User: The target is a histone acetyltransferase from an arachnid, possibly a single domain of it: MVKGHYLCIKLDVKDHKLYCQNLCLMAKLFLDHKTLYFDVEPFLFYVLTECDKHGAHLVGYFSKEKESPDGNNVACILTLPPYQRKGFGKFLIAFSYELTKKEHAIGSPEKPLSYLGKLSYRSYGSWVIMDILKGYRGALSVKGLSHMSSITQCDIISTF

The starting binder is a nanobody, numbered sequentially along its chain: QVQLVESGGGLVQPGGSLRLSCAASGFTDDYGVMGWFRQDPGKEREFVAALMLGVPLRAYADSVKGRFTISRDNAKNTLYLQMNNPKPEDTAVYYCARLTLRKTSKGYELVDYWGQGTQVTVSS

Predicted structure:
Amino acid sequence: MVKGHYLCIKLDVKDHKLYCQNLCLMAKLFLDHKTLYFDVEPFLFYVLTECDKHGAHLVGYFSKEKESPDGNNVACILTLPPYQRKGFGKFLIAFSYELTKKEHAIGSPEKPLSYLGKLSYRSYGSWVIMDILKGYRGALSVKGLSHMSSITQCDIISTF
Amino acid sequence: QVQLVESGGGLVQPGGSLRLSCAASGFTDDYGVMGWFRQDPGKEREFVAALMLGVPLRAYADSVKGRFTISRDNAKNTLYLQMNNPKPEDTAVYYCARLTLRKTSKGYELVDYWGQGTQVTVSS
């Protein structure tokens, strides 16, 4: 549960190219599979900050392709170490799926995920499935779960 | 020969306690969801509580939260529902359920298994 003055900011790369590039370079320190740092224009960045009298301090972020041919709703996602295991990762994941629902789509994060990323996505998926099952009457399918949640069928299966 | 067998139902006074058990047998996997549902005559079956196997996640209906506790003894493959401070509106047939995946030639399908139910009556 996030308390206090937190703000999630959508950044269009046109207005913040250097910041987004630096964010990608910083993220490489934590994400072994990250390979793209300079060509950030195809992406939107959603940045979570903790705001106080000294300014906005980075908590974590995710990036998203403006047009994803593979159906990815997240390209890169990171929660900084001081903020890990406090619910911020799940918040970012939830936010990405709310965007996907508003797009009337079904999506999945770009793979591979980090170890912490795998745990966070399984935790989120488990919570969503259990919430849906509160209304279960014996007529729900993997496809149905996928449509209600915007989580892919493969990711639903993997959460079990 | 998968099977879910409920036990422990009966008559209980308001404010007392009752513990339901569900013995599971014949399952070859240890993943999915196990839970309790209940049904009054003439009404639709409603969710009571569930847990997901292999993950420390439990869910409760708002009407029982804080009063009922779901748990599982993994060694005995037995699911429990501890019903503390029951109210007359908790009177129902309680069903144990297991929701899991079954691999088929076309992929995975969601499969549910149900017990036959056990009556719980909360009377003044």

Reply: Every structure here is modelled, and every effect on binding comes from a computed assessment of the interface rather than an experiment.

User: What does L101->N do in the binder's CDR3?

Reply: It is predicted to impair binding severely. L101 rests against the target's I157 and F160, and with asparagine the binder has no reliable pose. A short polar side chain is probably a poor partner for that hydrophobic pair.

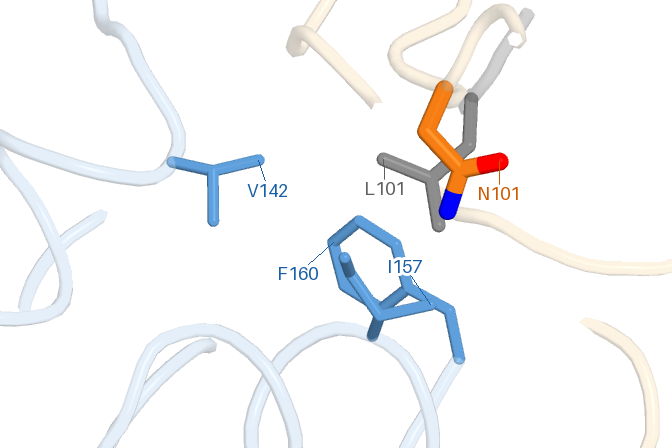
L101->N near target V142, I157 and F160, with the old side chain gray, the new one orange and target residues blue. Only one of the repeated predictions is pictured each time, with dashes for its possible hydrogen bonds; the description keeps to bonds found in a majority of the models.

User: What about L99->S + L110->I + D112->E, all in CDR3?

Reply: This candidate comes out far behind in the prediction. In the parent sequence, L99 touches target L133 and Y136, L110 lies against target L140, S141 and F160, and D112 hydrogen-bonds to target Y136. The candidate cannot be placed with confidence. Serine may give up hydrophobic packing, but the edits cannot be judged separately.

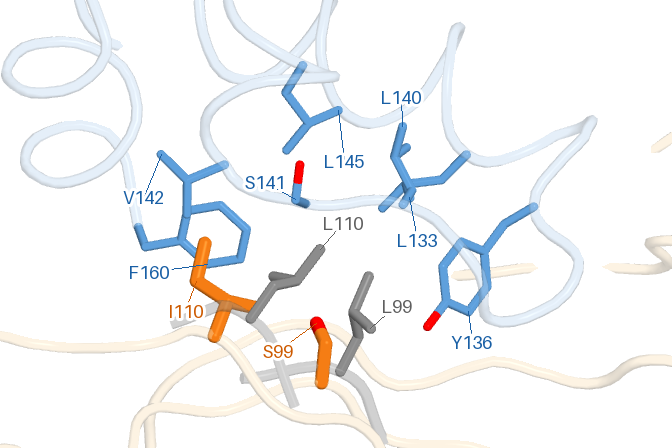
L110->I and L99->S laid onto the parent's pose, near target L133, Y136, L140 and F160.

User: And L57->F + L101->Y + Y108->R?

Reply: It is expected to be a much weaker binder. L57 in CDR2 normally meets target S126 and M130, while L101 and Y108 in CDR3 share target I157. No dependable pose emerges, so crowding by the new rings or a charge beside I157 are only possible explanations.

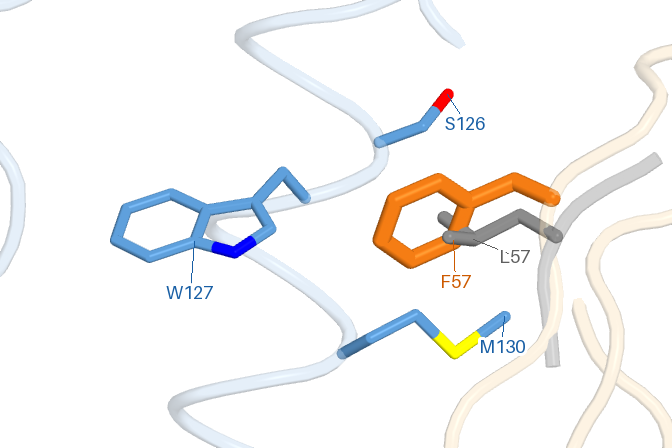
L57->F beside target S126, W127 and M130.

User: How does L101->V + L110->W + D112->Q fare?

Reply: It is far inferior by the score, and its placement is uncertain. Both binder leucines that touch target F160 change, one shrinking and one growing, which may spoil their joint fit. The aspartate bonded to target Y136 is also replaced.

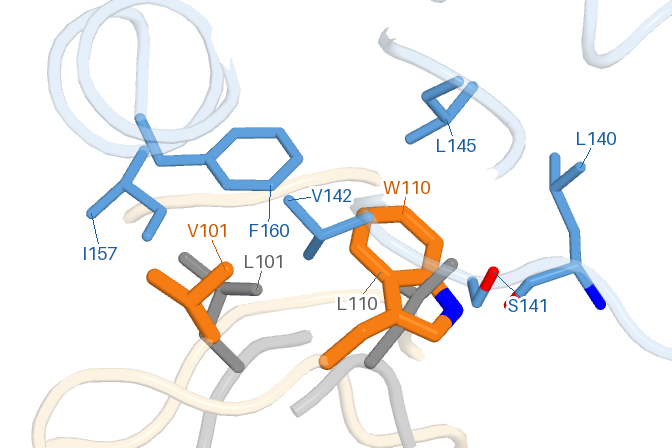
L110->W and L101->V near target L140, V142, I157 and F160.

User: What happens with D112->N alone?

Reply: It is predicted to be neutral, and the parent sequence stays. Asparagine keeps the hydrogen bond to target Y136 but no longer packs against it, while framework F47 gains contact with target L133. The negative charge at 112 therefore seems dispensable.

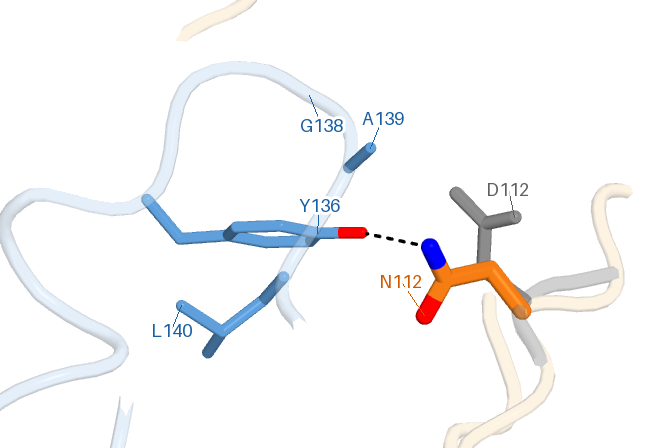
D112->N beside target Y136, G138, A139 and L140.

User: What about V55->I + L99->G + D112->R?

Reply: The combination is predicted to be strongly deleterious, with no trustworthy pose. V55 in CDR2 only grazes target R122 and S126, whereas L99 and D112 both engage target Y136. Glycine removes a side chain and adds backbone flexibility, which might loosen CDR3.

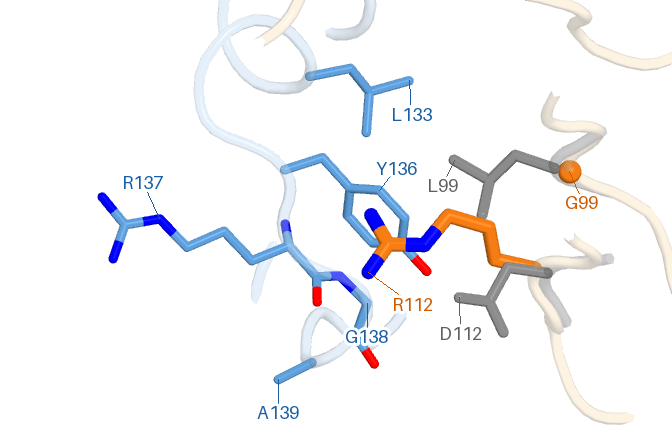
D112->R and L99->G laid onto the parent's pose, near target L133, Y136 and R137.

User: And V55->W + L57->F + A59->Y in CDR2?

Reply: This one comes out behind in the prediction. W55 reaches target L119, R122 and S123, and Y59 meets target W127 and M130, where the smaller residues made little contact. However, F57 leaves target S126 and M130 for S123, binder V33 loses target L133, and binder M52 loses target I129. The rings may gain peripheral contact by disturbing existing packing.

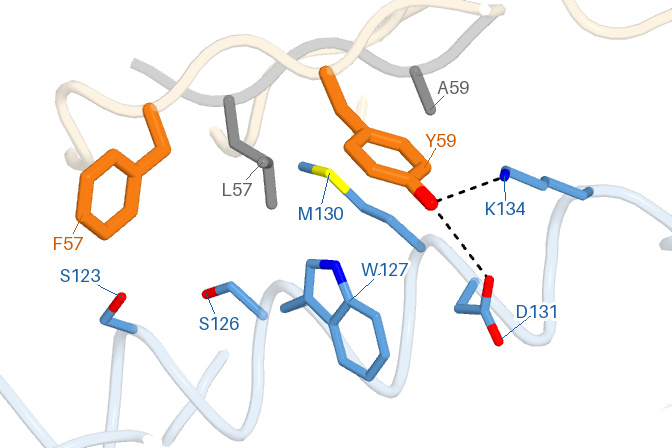
A59->Y and L57->F near target S123, S126, W127 and M130.

User: What does M52->N + L99->H + D112->R do?

Reply: It is predicted to impair binding greatly. M52 in CDR2 lies along the target helix at S126, I129 and M130, and binder L99 covers target L133 and Y136. Polar replacements plausibly suit this largely nonpolar surface poorly, though there is no reliable pose to confirm that.

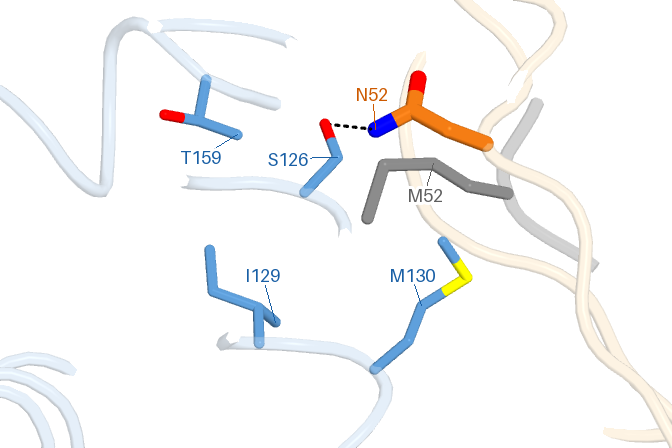
M52->N near target S126, I129, M130 and T159.

User: How about V33->M + L110->F + D112->Y?

Reply: A weaker binder is expected. M33 in CDR1 keeps valine's contacts with target M130 and L133, and F110 adds target V142 and L145. But Y112 loses the hydrogen bond and packing with target Y136, and binder L99 loses target L133. Those losses may outweigh the wider reach at 110.

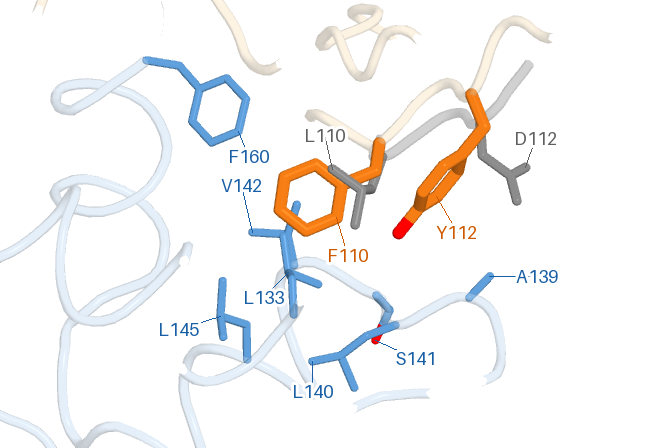
L110->F and D112->Y near target L133, L140, V142, L145 and F160.

User: And G32->D + L99->I + L110->K?

Reply: By the score it is far inferior, and no convincing pose is found. G32 in CDR1 just brushes target F160, and binder L110 sits against target L140 and F160, so charges there may be costly to bury. The effect of the milder swap at 99, beside target L133 and Y136, cannot be separated out.

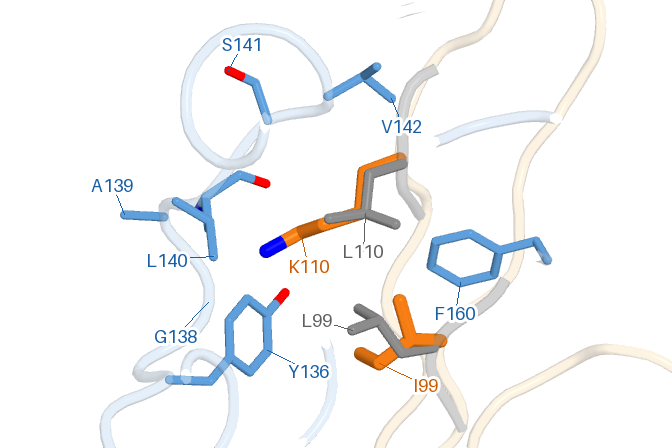
L110->K and L99->I laid onto the parent's pose, near target Y136, L140 and F160.

User: What about V33->I + L101->M + Y108->L?

Reply: These edits are predicted to be deleterious. M101 keeps target I157 and F160 and adds V142, and L108 still touches I157. Target L133 gains binder F47 but loses both L99 and residue 33, which now meets target F160. Altered packing around L133 could be the cost, even though all the new side chains are hydrophobic.

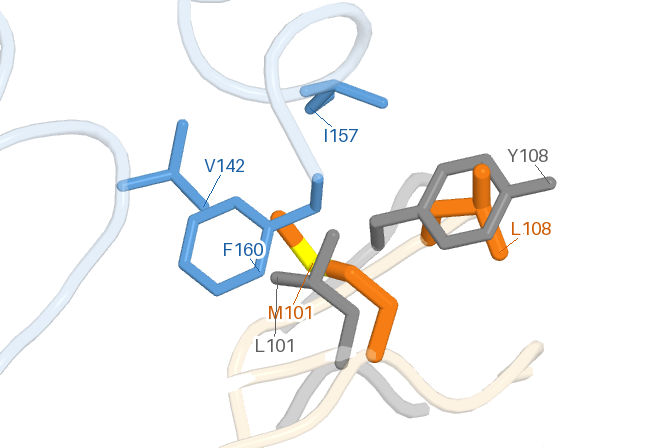
L101->M and Y108->L near target V142, I157 and F160.

User: How does D29->L + V55->G + D112->E compare?

Reply: It comes out about level in the prediction and is not kept. Position 29 in CDR1 has no stable target contact either way, and glycine at 55 gives up only a glancing one. E112 hydrogen-bonds to the backbone of target L140 instead of to Y136. Binder W114 loses target Y136 while L57 gains target W127, so the changes may offset each other.

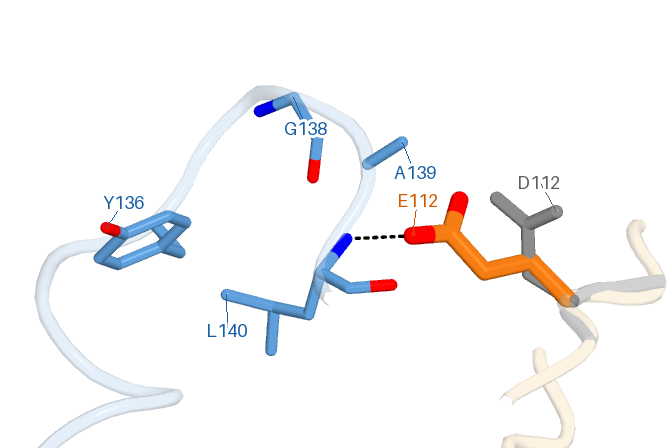
D112->E near target Y136, G138, A139 and L140.

User: And G32->Y + L101->Y + L110->M?

Reply: This is expected to be a far weaker binder, with no settled pose. All three positions border target F160 in the parent sequence. Two added rings may overcrowd that area, although no contacts are available to show it.

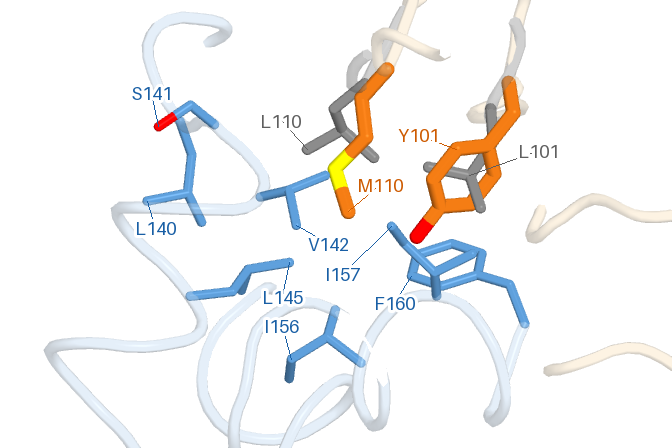
L110->M and L101->Y laid onto the parent's pose, near target L140, V142, I157 and F160.

User: What does L99->I do on its own?

Reply: It is predicted to improve binding, and this candidate becomes the parent sequence. Isoleucine touches target L133 and Y136 just as leucine does, while binder M52 loses target M130 and binder L110 loses target F160. The contacts do not explain the gain, though branching nearer the backbone might steady CDR3. The result also suggests that the charged edits drive the loss with G32->D + L99->I + L110->K.

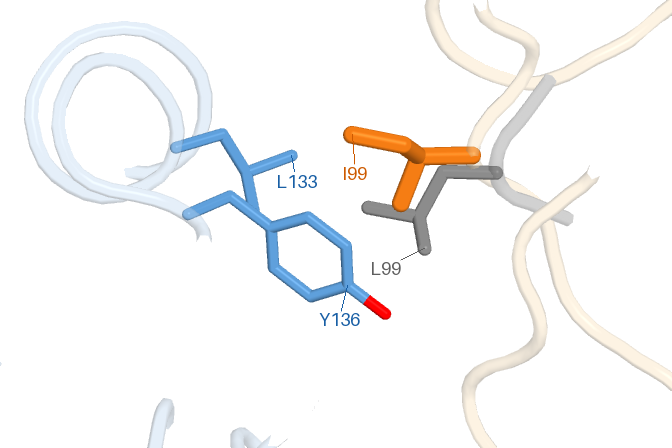
L99->I beside target L133 and Y136.

User: What about T100->S, next door in CDR3?

Reply: It falls behind the new parent sequence in the prediction. Both residues merely skim target F160, so the contacts offer no explanation. Threonine's methyl group might help support the loop's shape.

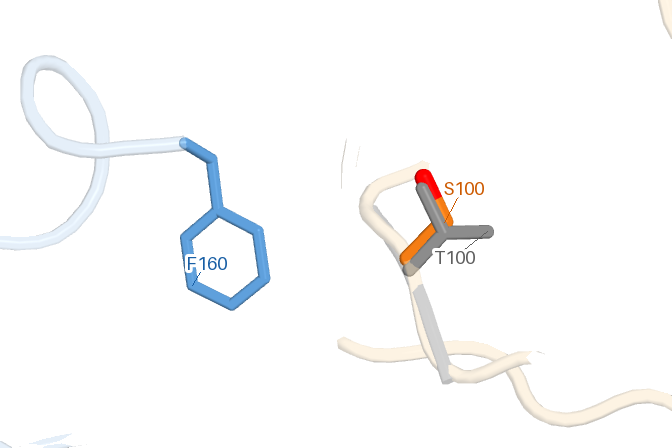
T100->S near target F160.

User: And Y31->T + L51->F + R58->I?

Reply: This candidate is superior by the score, and all three edits enter the parent sequence. T31 in CDR1 keeps tyrosine's contact with target F160. In CDR2, position 51 still only grazes target M130, and 58 has no lasting target contact before or after. The contacts reveal neither the cause nor which edit matters.

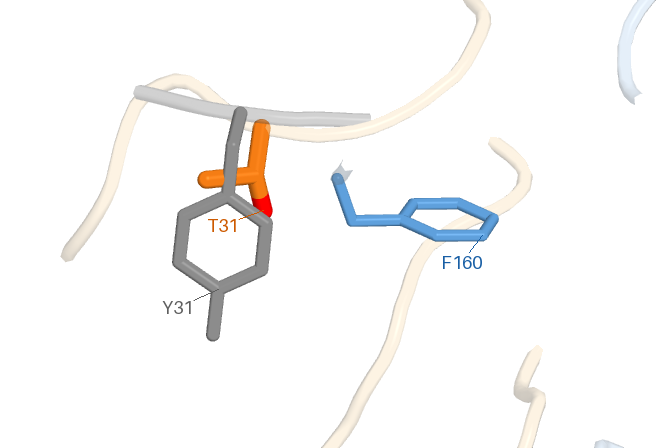
Y31->T beside target F160.

User: How does L57->Y + T100->S + L101->R fare?

Reply: The set is predicted to be neutral and is not carried forward. Y57 keeps target W127 and M130 but drops S126. R101 still lies against target F160 and hydrogen-bonds to the backbone of I157 and F160, so its long chain may stand in for leucine in a way asparagine cannot. Elsewhere, binder V33, F47 and M52 gain contacts while T31, A50 and I99 lose some, and opposing effects may cancel.

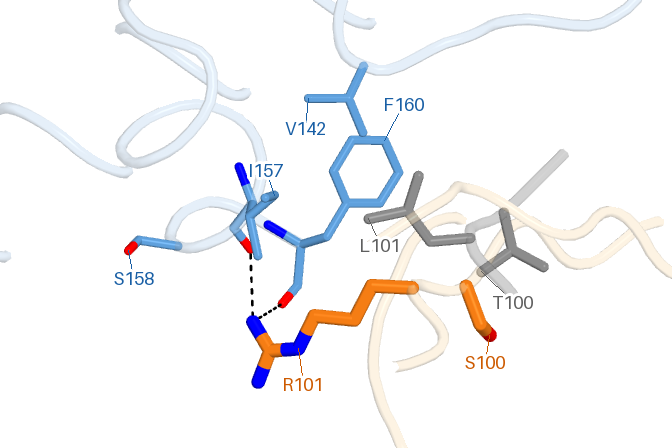
L101->R and T100->S near target V142, I157, S158 and F160.

User: What about T31->Y + L57->Y + D112->M?

Reply: It is expected to be a stronger binder and becomes the parent sequence. The restored Y31 touches target F160, as threonine does, and Y57 again keeps target W127 and M130 without S126. M112 gives up the hydrogen bond to target Y136 but stays against it, a pairing that suits a flexible nonpolar chain and an aromatic ring. Binder F37, F47 and M52 gain target Y136, L133 and F160 respectively, while A50 loses target M130 and I99 loses target Y136. Better overall packing is plausible, but no single edit can take the credit.

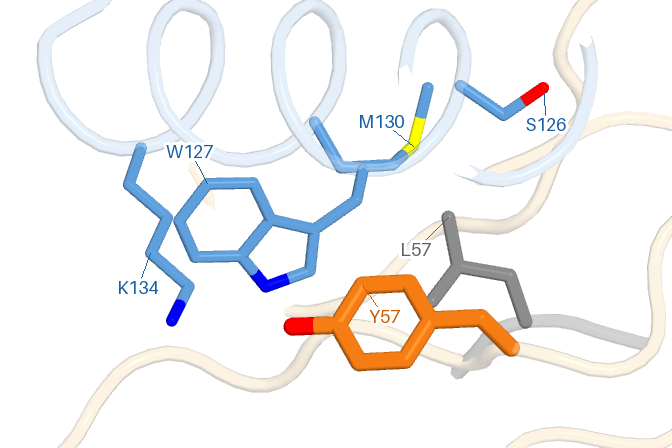
L57->Y near target S126, W127, M130 and K134.

User: Which design is best overall, and what does this target want from a binder?

Reply: That latest candidate is best, and comes out far ahead of the start in the prediction, with a confidently modelled interface. Its net edits are L51->F + L57->Y + R58->I + L99->I + D112->M, giving: QVQLVESGGGLVQPGGSLRLSCAASGFTDDYGVMGWFRQDPGKEREFVAAFMLGVPYIAYADSVKGRFTISRDNAKNTLYLQMNNPKPEDTAVYYCARITLRKTSKGYELVMYWGQGTQVTVSS

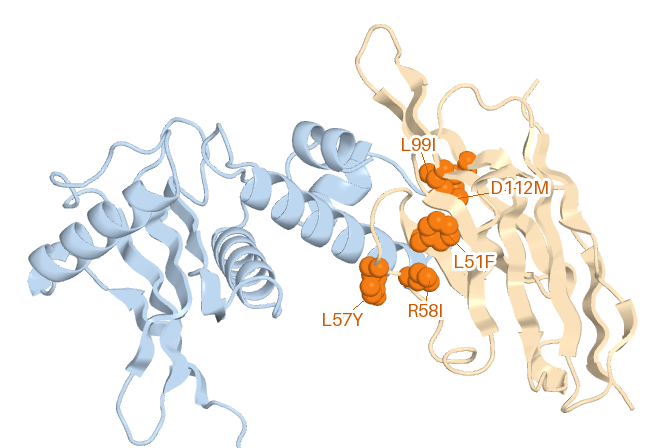
The whole final complex, with the target pale blue, the binder pale orange and side chains that differ from the start as orange spheres.

The predictions favor a closely fitted, mostly hydrophobic surface across three areas. Along the target helix, binder V33, F47, M52 and Y57 together cover S126, W127, M130, L133 and K134. Target Y136 is flanked by binder M112 and the framework aromatics F37 and W114. Target F160 gathers binder Y31, M52, I99, L101 and L110, with binder Y108 on nearby target I157.

At binder position 99 they favor isoleucine, the only edit predicted to be beneficial in isolation. They favor keeping threonine at 100 and leucine at 101 and 110, although arginine at 101 is tolerated in one combination and 110 is never changed alone. Position 112 needs no negative charge, accepting asparagine or, in combination, glutamate or methionine. Position 31 accommodates tyrosine or threonine, and 57 leucine or tyrosine.

The predictions argue most directly against a short polar residue at 101. Less certainly, because those edits come in groups, they disfavor polar or tiny residues at 99, charges at 32 and 110, and several new rings at once along CDR2 or around target F160.